# Designing a minibinder for a Burkholderiaceae helix-turn-helix regulator

The target is a helix-turn-helix transcriptional regulator from Burkholderiaceae.

Target sequence: MDSNLVVRALGALAHEARLAIFRALVVAGPEGLPAGAIAQQIGLSPSSLSFHLKDLAHADLVTARQDGRFIYYAANFESMSGLIRFLTENCCAGAACGVPAAPDCCGGGA

Starting minibinder: SNLLKELLEIEIDFLKRLAKEMPKKEMKEILEEHKDMFKRAKKRSKSPEMKKALQDAIDEIEEIMKQL

Co-folded model of the target and the binder:
Amino acid sequence: MDSNLVVRALGALAHEARLAIFRALVVAGPEGLPAGAIAQQIGLSPSSLSFHLKDLAHADLVTARQDGRFIYYAANFESMSGLIRFLTENCCAGAACGVPAAPDCCGGGA
Amino acid sequence: SNLLKELLEIEIDFLKRLAKEMPKKEMKEILEEHKDMFKRAKKRSKSPEMKKALQDAIDEIEEIMKQL
């Protein structure tokens, strides 16, 4: 996972609602959830959810598939694992992250 | 709270979910790879809090392996 995608992913997850959406999709597994189920589970309006899903998809953290008349959203496992690998190998080694003003990735880093 | 700690917890939730669906041999390989990655990160970390979070994740991975 390159540094530009890492910055995008961290920025997308540095929001309470987007982190909650992402976690719900991880728990749902590879089949994912349709938008209506996500909105109901998280307690968001359809327009707010649509905005957040676009941000997550732009960061490659969420994928969409059409299954009949419904669009299902699922967490992108490869992206999540790549993000964690990047953070554990580069941030937690005591080096400063190359990531701007994003949330603290190493619990006290700069 | 620390974003990396939250991501570790989410990753563990995903590994638990995946263990229910993936063949045991492939799942064991994935779990070993994650455990090794977290062990290396723990050894290199200067933060006691992050060392604990990584150890907790390692312990969770070992529990998943026992249940395969």

All structures and binding outcomes here are computed predictions rather than measurements.

## The first helix and the loop after the second

The first candidate makes the substitution L7D in the binder's first helix, where the leucine rests against the target's L83 and I84. It comes out behind the starting design in the prediction. No reliable binding arrangement emerges, probably because aspartate brings a charge to a greasy surface that offers little to replace the water around it.

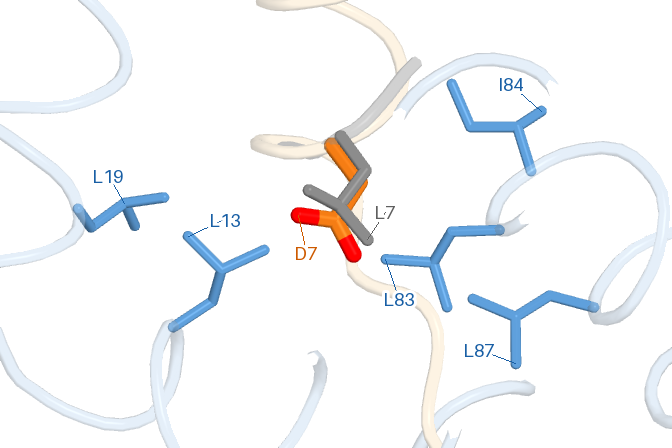
L7D, overlaid on the earlier design's pose near target L83, I84 and L87, with the old side chain in gray, the new one in orange and target residues in blue. The close-ups each come from a single predicted structure, whose polar contacts are dashed; some don't hold up in repeat predictions, and the text doesn't count them.

K46H alters the loop after the binder's second helix, where the lysine only grazes the target's C92. The substitution is predicted to be neutral, and the starting design remains the running best. Histidine makes no lasting contact, and a few contacts fade elsewhere, including the hydrogen bond from binder R17 to the backbone of target A28. The lysine seems to contribute little.

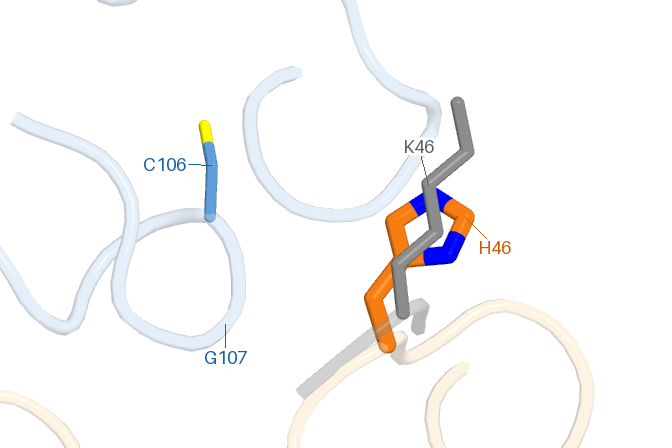
K46H, shown with target C106 and G107.

The next candidate combines F14K and M37Y. Binder F14, on the first helix, lies against the target's F77 and M80, while M37, on the second, lies along the target's R85. The pair is disfavored by the calculation, which cannot settle on a complex. A charged lysine on a nonpolar patch is a plausible cause, but the bulkier tyrosine could also be responsible.

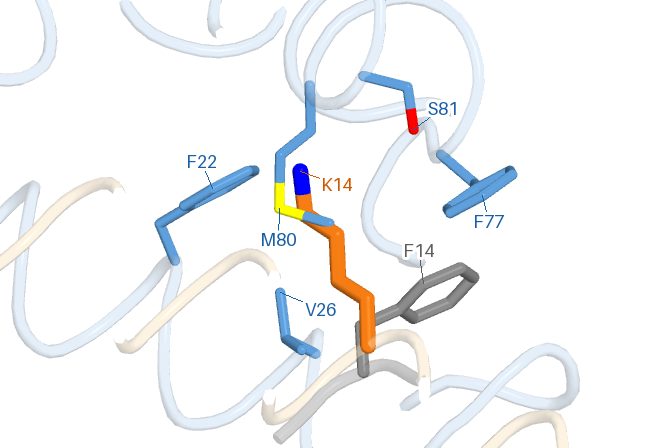
F14K, overlaid on the earlier design's pose near target V26, F77 and M80.

I10H replaces a first-helix isoleucine that nestles among the target's L19, F22, R23 and V26. This is expected to hurt, and the modelled binder finds no dependable placement. Histidine is flat and polar, so it likely fits this largely hydrophobic site less well than a branched hydrocarbon does.

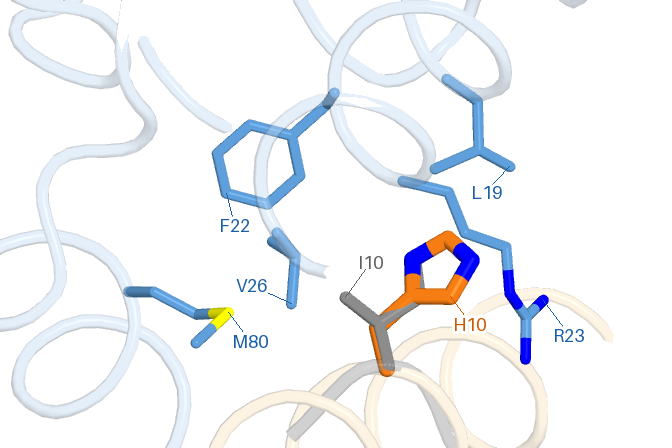
I10H, overlaid on the earlier design's pose near target L19, F22, R23 and V26.

Farther along that helix, binder R17 hydrogen-bonds to the backbone of target A28 and touches G29. With R17M, the prediction is about level with the running best, and the substitution is not kept. Methionine gives up the hydrogen bond but lies against the target's G29, P30 and F77. The added nonpolar contact may roughly repay the loss.

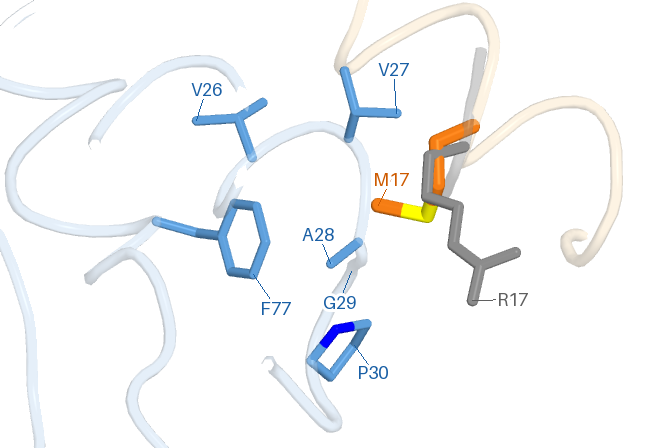
R17M, shown with target A28, G29, P30 and F77.

## Around the target's S81 to C92

A41E goes into the binder's second helix, where the small alanine sits against the target's T88. It is computed to be unfavorable, with no convincing docked structure. The two proteins probably approach too closely here to accommodate a longer, charged side chain.

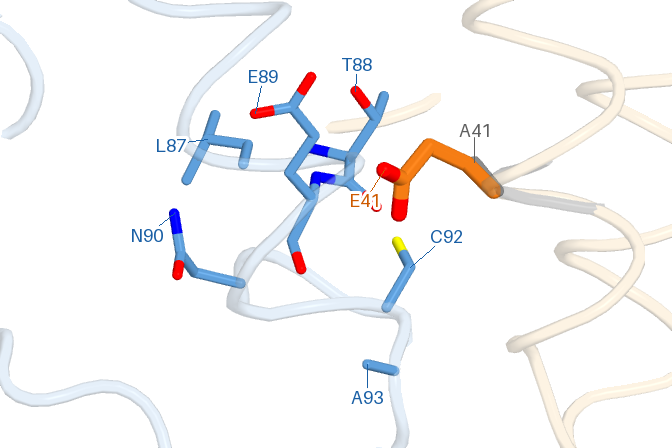
A41E, overlaid on the earlier design's pose near target T88, E89 and C92.

Two arginines arrive together in E11R and M50R. Binder E11, on the first helix, hydrogen-bonds to the target's S81 and leans on I84, and M50, on the third, touches the target's C92 and C106. The combination is predicted to be deleterious and leaves the binder's placement uncertain. One substitution reverses a charge and the other adds a charge where there was a nonpolar contact, so either could be at fault.

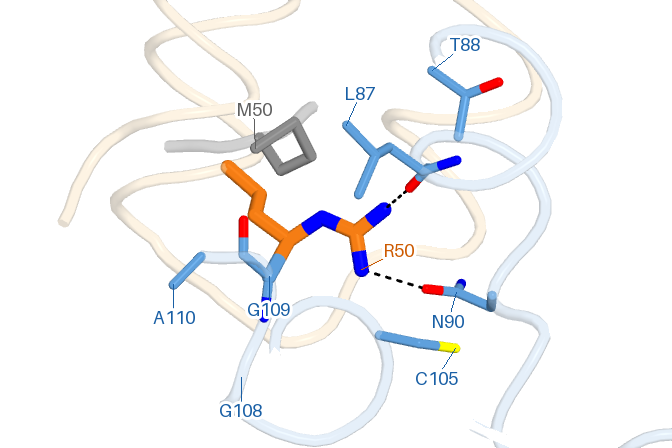
M50R, shown with target L87, T88 and C105.

## The ends of the first helix

R17Q returns to the binder arginine that reaches the backbone of target A28 and touches G29. This candidate comes out far ahead in the prediction and becomes the running best.

Glutamine hydrogen-bonds to the backbone of target V27 instead. Contacts shift along the helix too: binder L7 leaves the target's L83 and I84 for M80, binder I10 also reaches M80, and binder L8 picks up I84. On the third helix, M50 loses target C106. A shorter side chain that can still bond to the backbone, which methionine could not, may let the first helix seat itself better.

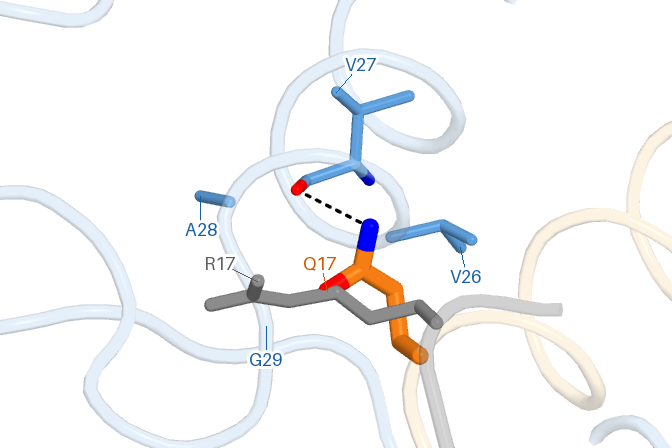
R17Q, shown with target V26, V27, A28 and G29.

Building on the Q17 design, L3A trims a leucine near the binder's N-terminus that only brushes the target's L10, L13, A14 and L19. The calculation strongly disfavors it and no longer places the binder with confidence. Such light contacts do not readily explain so large an effect, though the leucine may help cover the edge of this hydrophobic patch.

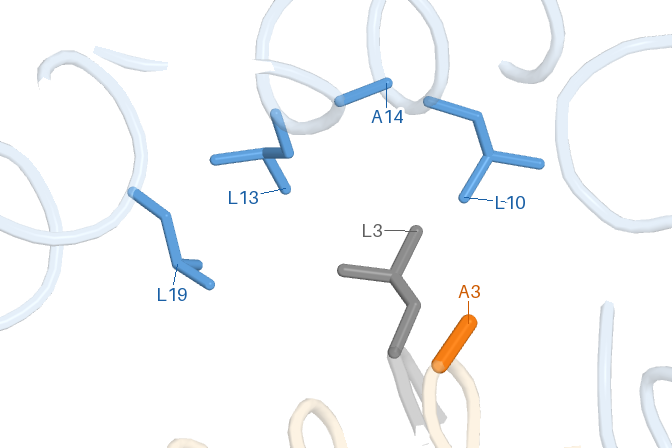
L3A, shown with target L10, L13, A14 and L19.

## The surface from F77 to T88

M37L and A41P both change the binder's second helix, at the residues that meet the target's R85 and T88, respectively. Together they are expected to hurt a great deal, and no trustworthy complex results. Proline lacks the backbone NH that a helix needs for its hydrogen bonds, making it the natural suspect, but this candidate cannot separate its effect from the leucine's.

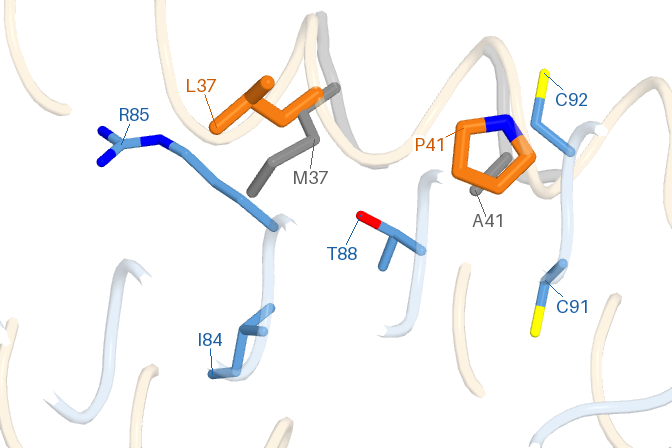
M37L and A41P, shown with target I84, R85 and T88.

On the binder's first helix, L15A shortens a leucine that rests on the target's F77. It falls behind the running best in the prediction. Alanine scarcely reaches the ring, and binder Q17 loses its hydrogen bond to the backbone of target V27. The leucine's bulk may help hold this end of the helix in position.

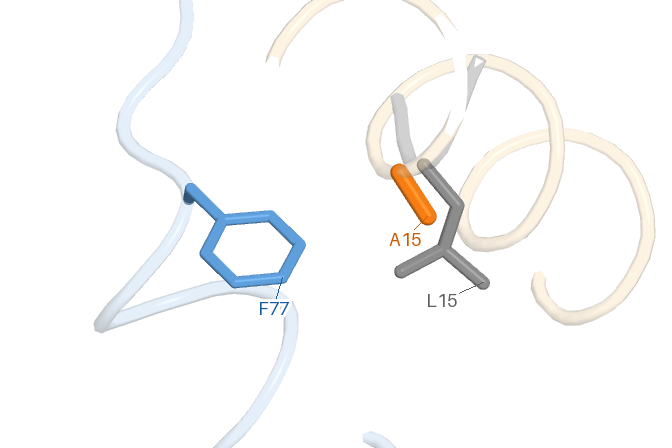
L15A, shown with target F77.

Binder I30, on the second helix, has only a glancing contact with that same target F77. Replacing it in I30R is computed to be highly unfavorable. Arginine finds no steady partner, and binder F14 loses the target's A75, N76 and M80, although binder S45 and M50 gain contacts with target C92 and C106. The isoleucine may support the binder's own helix packing, so that a charge here disturbs the neighboring interface.

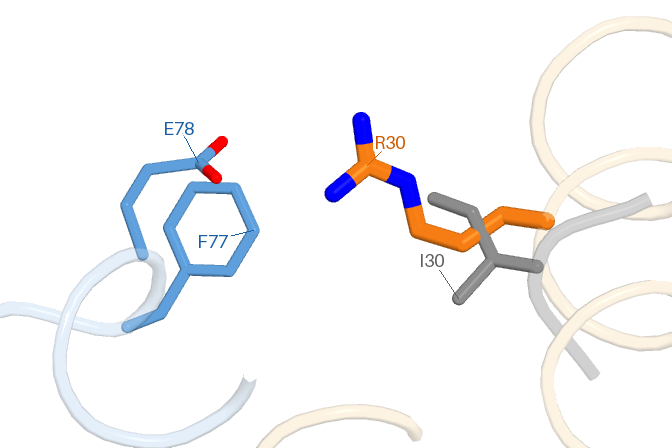
I30R, shown with target F77 and E78.

A41G removes the methyl group with which the binder's alanine meets target T88. The predicted effect is neutral, so alanine stays. Glycine hardly reaches T88, but binder M37 gains the target's I84, and binder R44 trades its contact with target A93 for a hydrogen bond to the backbone of E89. Alongside A41E, this suggests that being small matters more here than the methyl contact does.

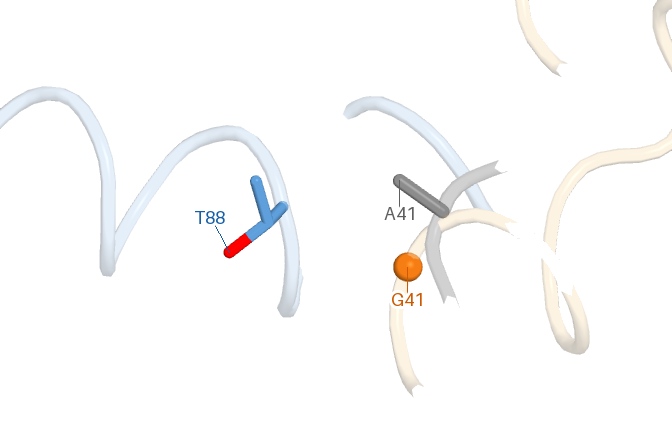
A41G, shown with target T88.

E11W puts a large aromatic ring in place of the binder glutamate that hydrogen-bonds to target S81 and lies against S81 and I84. The candidate comes out far behind in the prediction. Tryptophan touches the target's M80, S81 and I84 but does not keep the hydrogen bond. Binder L8 also loses target I84, and F14 loses target A75 and N76, so the ring may be pushing its neighbors out of place.

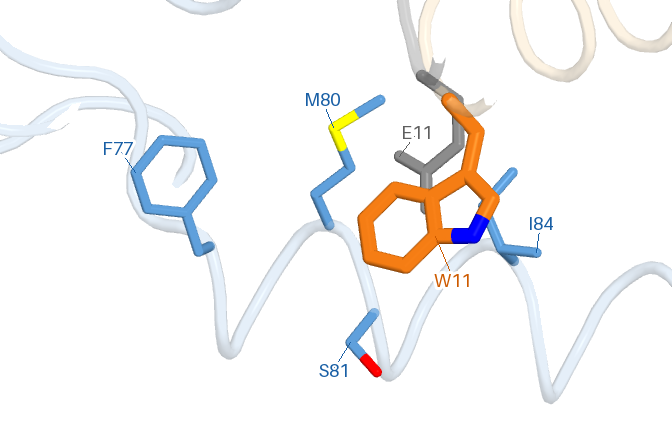
E11W, shown with target F77, M80, S81 and I84.

E11R now appears alone, replacing the same binder glutamate beside target S81 and I84. It is predicted to be strongly deleterious, with no well-defined bound structure. The substitution is thus damaging in the calculation even without M50R. Both arginine and tryptophan are larger than glutamate and lack its carboxylate, which suggests that the site prefers a modestly sized hydrogen-bond acceptor.

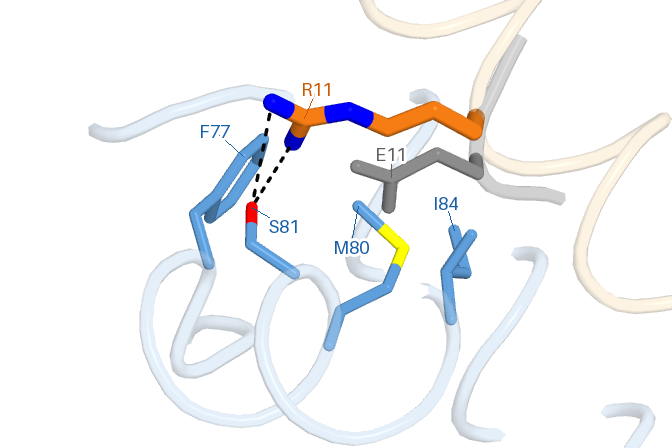
E11R, shown with target F77, M80, S81 and I84.

L18M exchanges one hydrophobic residue for another on the binder's first helix, where the leucine meets the target's F77. The calculation favors it, and the design carrying Q17 and M18 becomes the running best. Methionine touches the same ring, so the contacts alone do not explain the gain. Its flexible, sulfur-containing chain may fit the aromatic surface more comfortably.

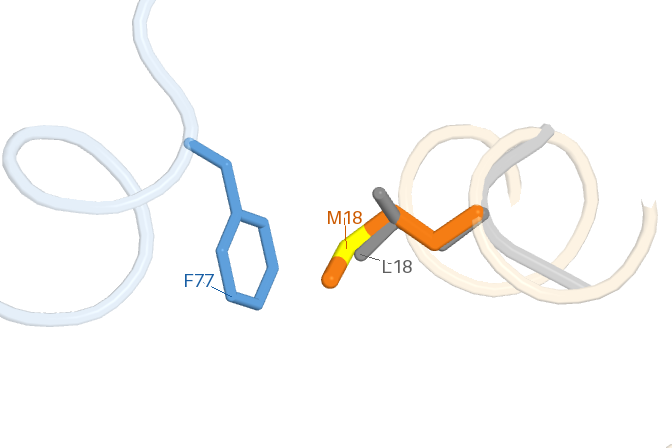
L18M, shown with target F77.

M37Q offers a polar side chain of similar length where the binder's methionine runs along target R85. This is expected to hurt. Glutamine keeps the contact and even adds a hydrogen bond to R85, but neighboring binder F38 loses the target's T88. A hydrogen bond that must compete with water may be worth less than the nonpolar packing it replaces.

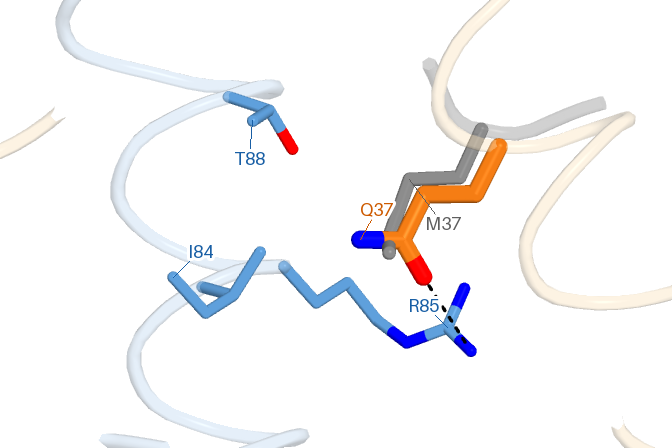
M37Q, shown with target I84, R85 and T88.

## The stretch from R23 to P30

E21D shortens an acidic residue on the binder's first helix that touches the target's P30. It makes no clear difference to the prediction and is not carried forward. Aspartate only just reaches P30, and the salt bridge between binder D13 and target R23 disappears. Neither interaction seems essential.

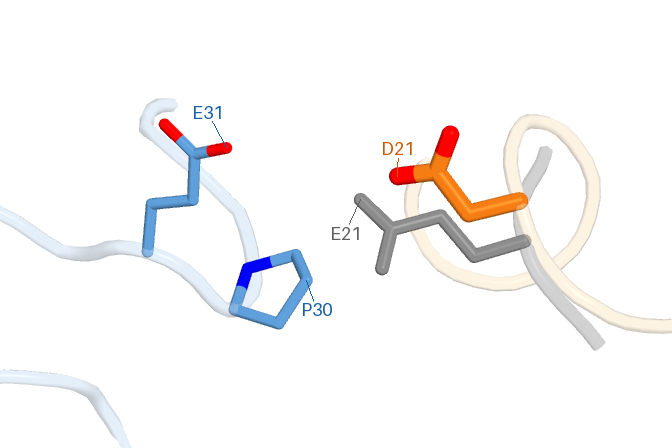
E21D, shown with target P30 and E31.

D13E and F14V change neighbors on the binder's first helix. D13 forms the salt bridge with target R23, while F14 spreads across the target's V26, A75, N76, F77 and M80. The pair is predicted to be beneficial and joins Q17 and M18 in the running best.

E13 lies against the target's V26 and V27 instead of pairing with R23, and V14 keeps V26, F77 and M80. Binder Q17 gains target F77 and L4 gains target C92, while binder L15, E21 and H34 lose their contacts with target F77, P30 and S81, respectively. A smaller residue that is still nonpolar at position 14, with a longer one at 13, may let the helix settle more snugly, but neither substitution can be credited alone.

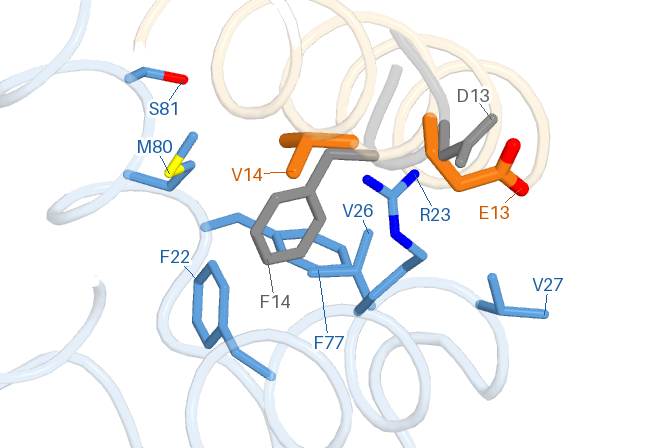
F14V and D13E, shown with target R23, V26, V27, F77 and M80.

## What this target wants from a binder

The best design overall carries D13E, F14V, Q17 from R17Q, and M18 from L18M. It comes out far ahead of the starting design in the prediction, and its interface is modelled with confidence.

Final minibinder: SNLLKELLEIEIEVLKQMAKEMPKKEMKEILEEHKDMFKRAKKRSKSPEMKKALQDAIDEIEEIMKQL

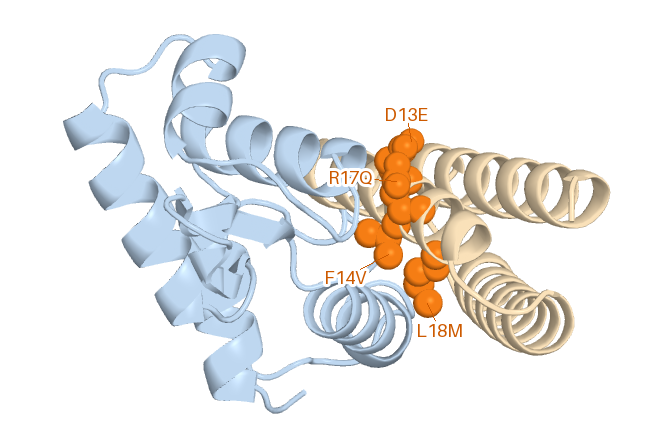
The final complex, with the target in pale blue, the binder in pale orange and the side chains that differ from the start as orange spheres.

The predictions favor a first helix with a hydrophobic face. Binder L7, L8, I10 and V14 cover the target surface formed by F22, V26, F77, M80 and I84, with binder L4 extending to target L87 and C92. Position 14 need not be aromatic, at least beside E13. Two polar residues add specific hydrogen bonds: binder E11 to target S81, and binder Q17 to the backbone of target V27. Glutamine at 17 brings the largest predicted gain, and methionine is preferred to leucine at 18.

On the binder's second helix, the calculations favor methionine at 37 along target R85 and a small residue at 41 facing target T88. Binder F38 rests on the target's I84 and T88 and binder E33 forms a salt bridge with target R85, though neither was varied.

The predictions argue against charged or polar replacements at binder positions 7, 10, 30 and 37, arginine or tryptophan at 11, and glutamate or, probably, proline at 41. They also disfavor trimming binder L3 or L15 to alanine, so even a residue at the margin of the interface can be worth keeping.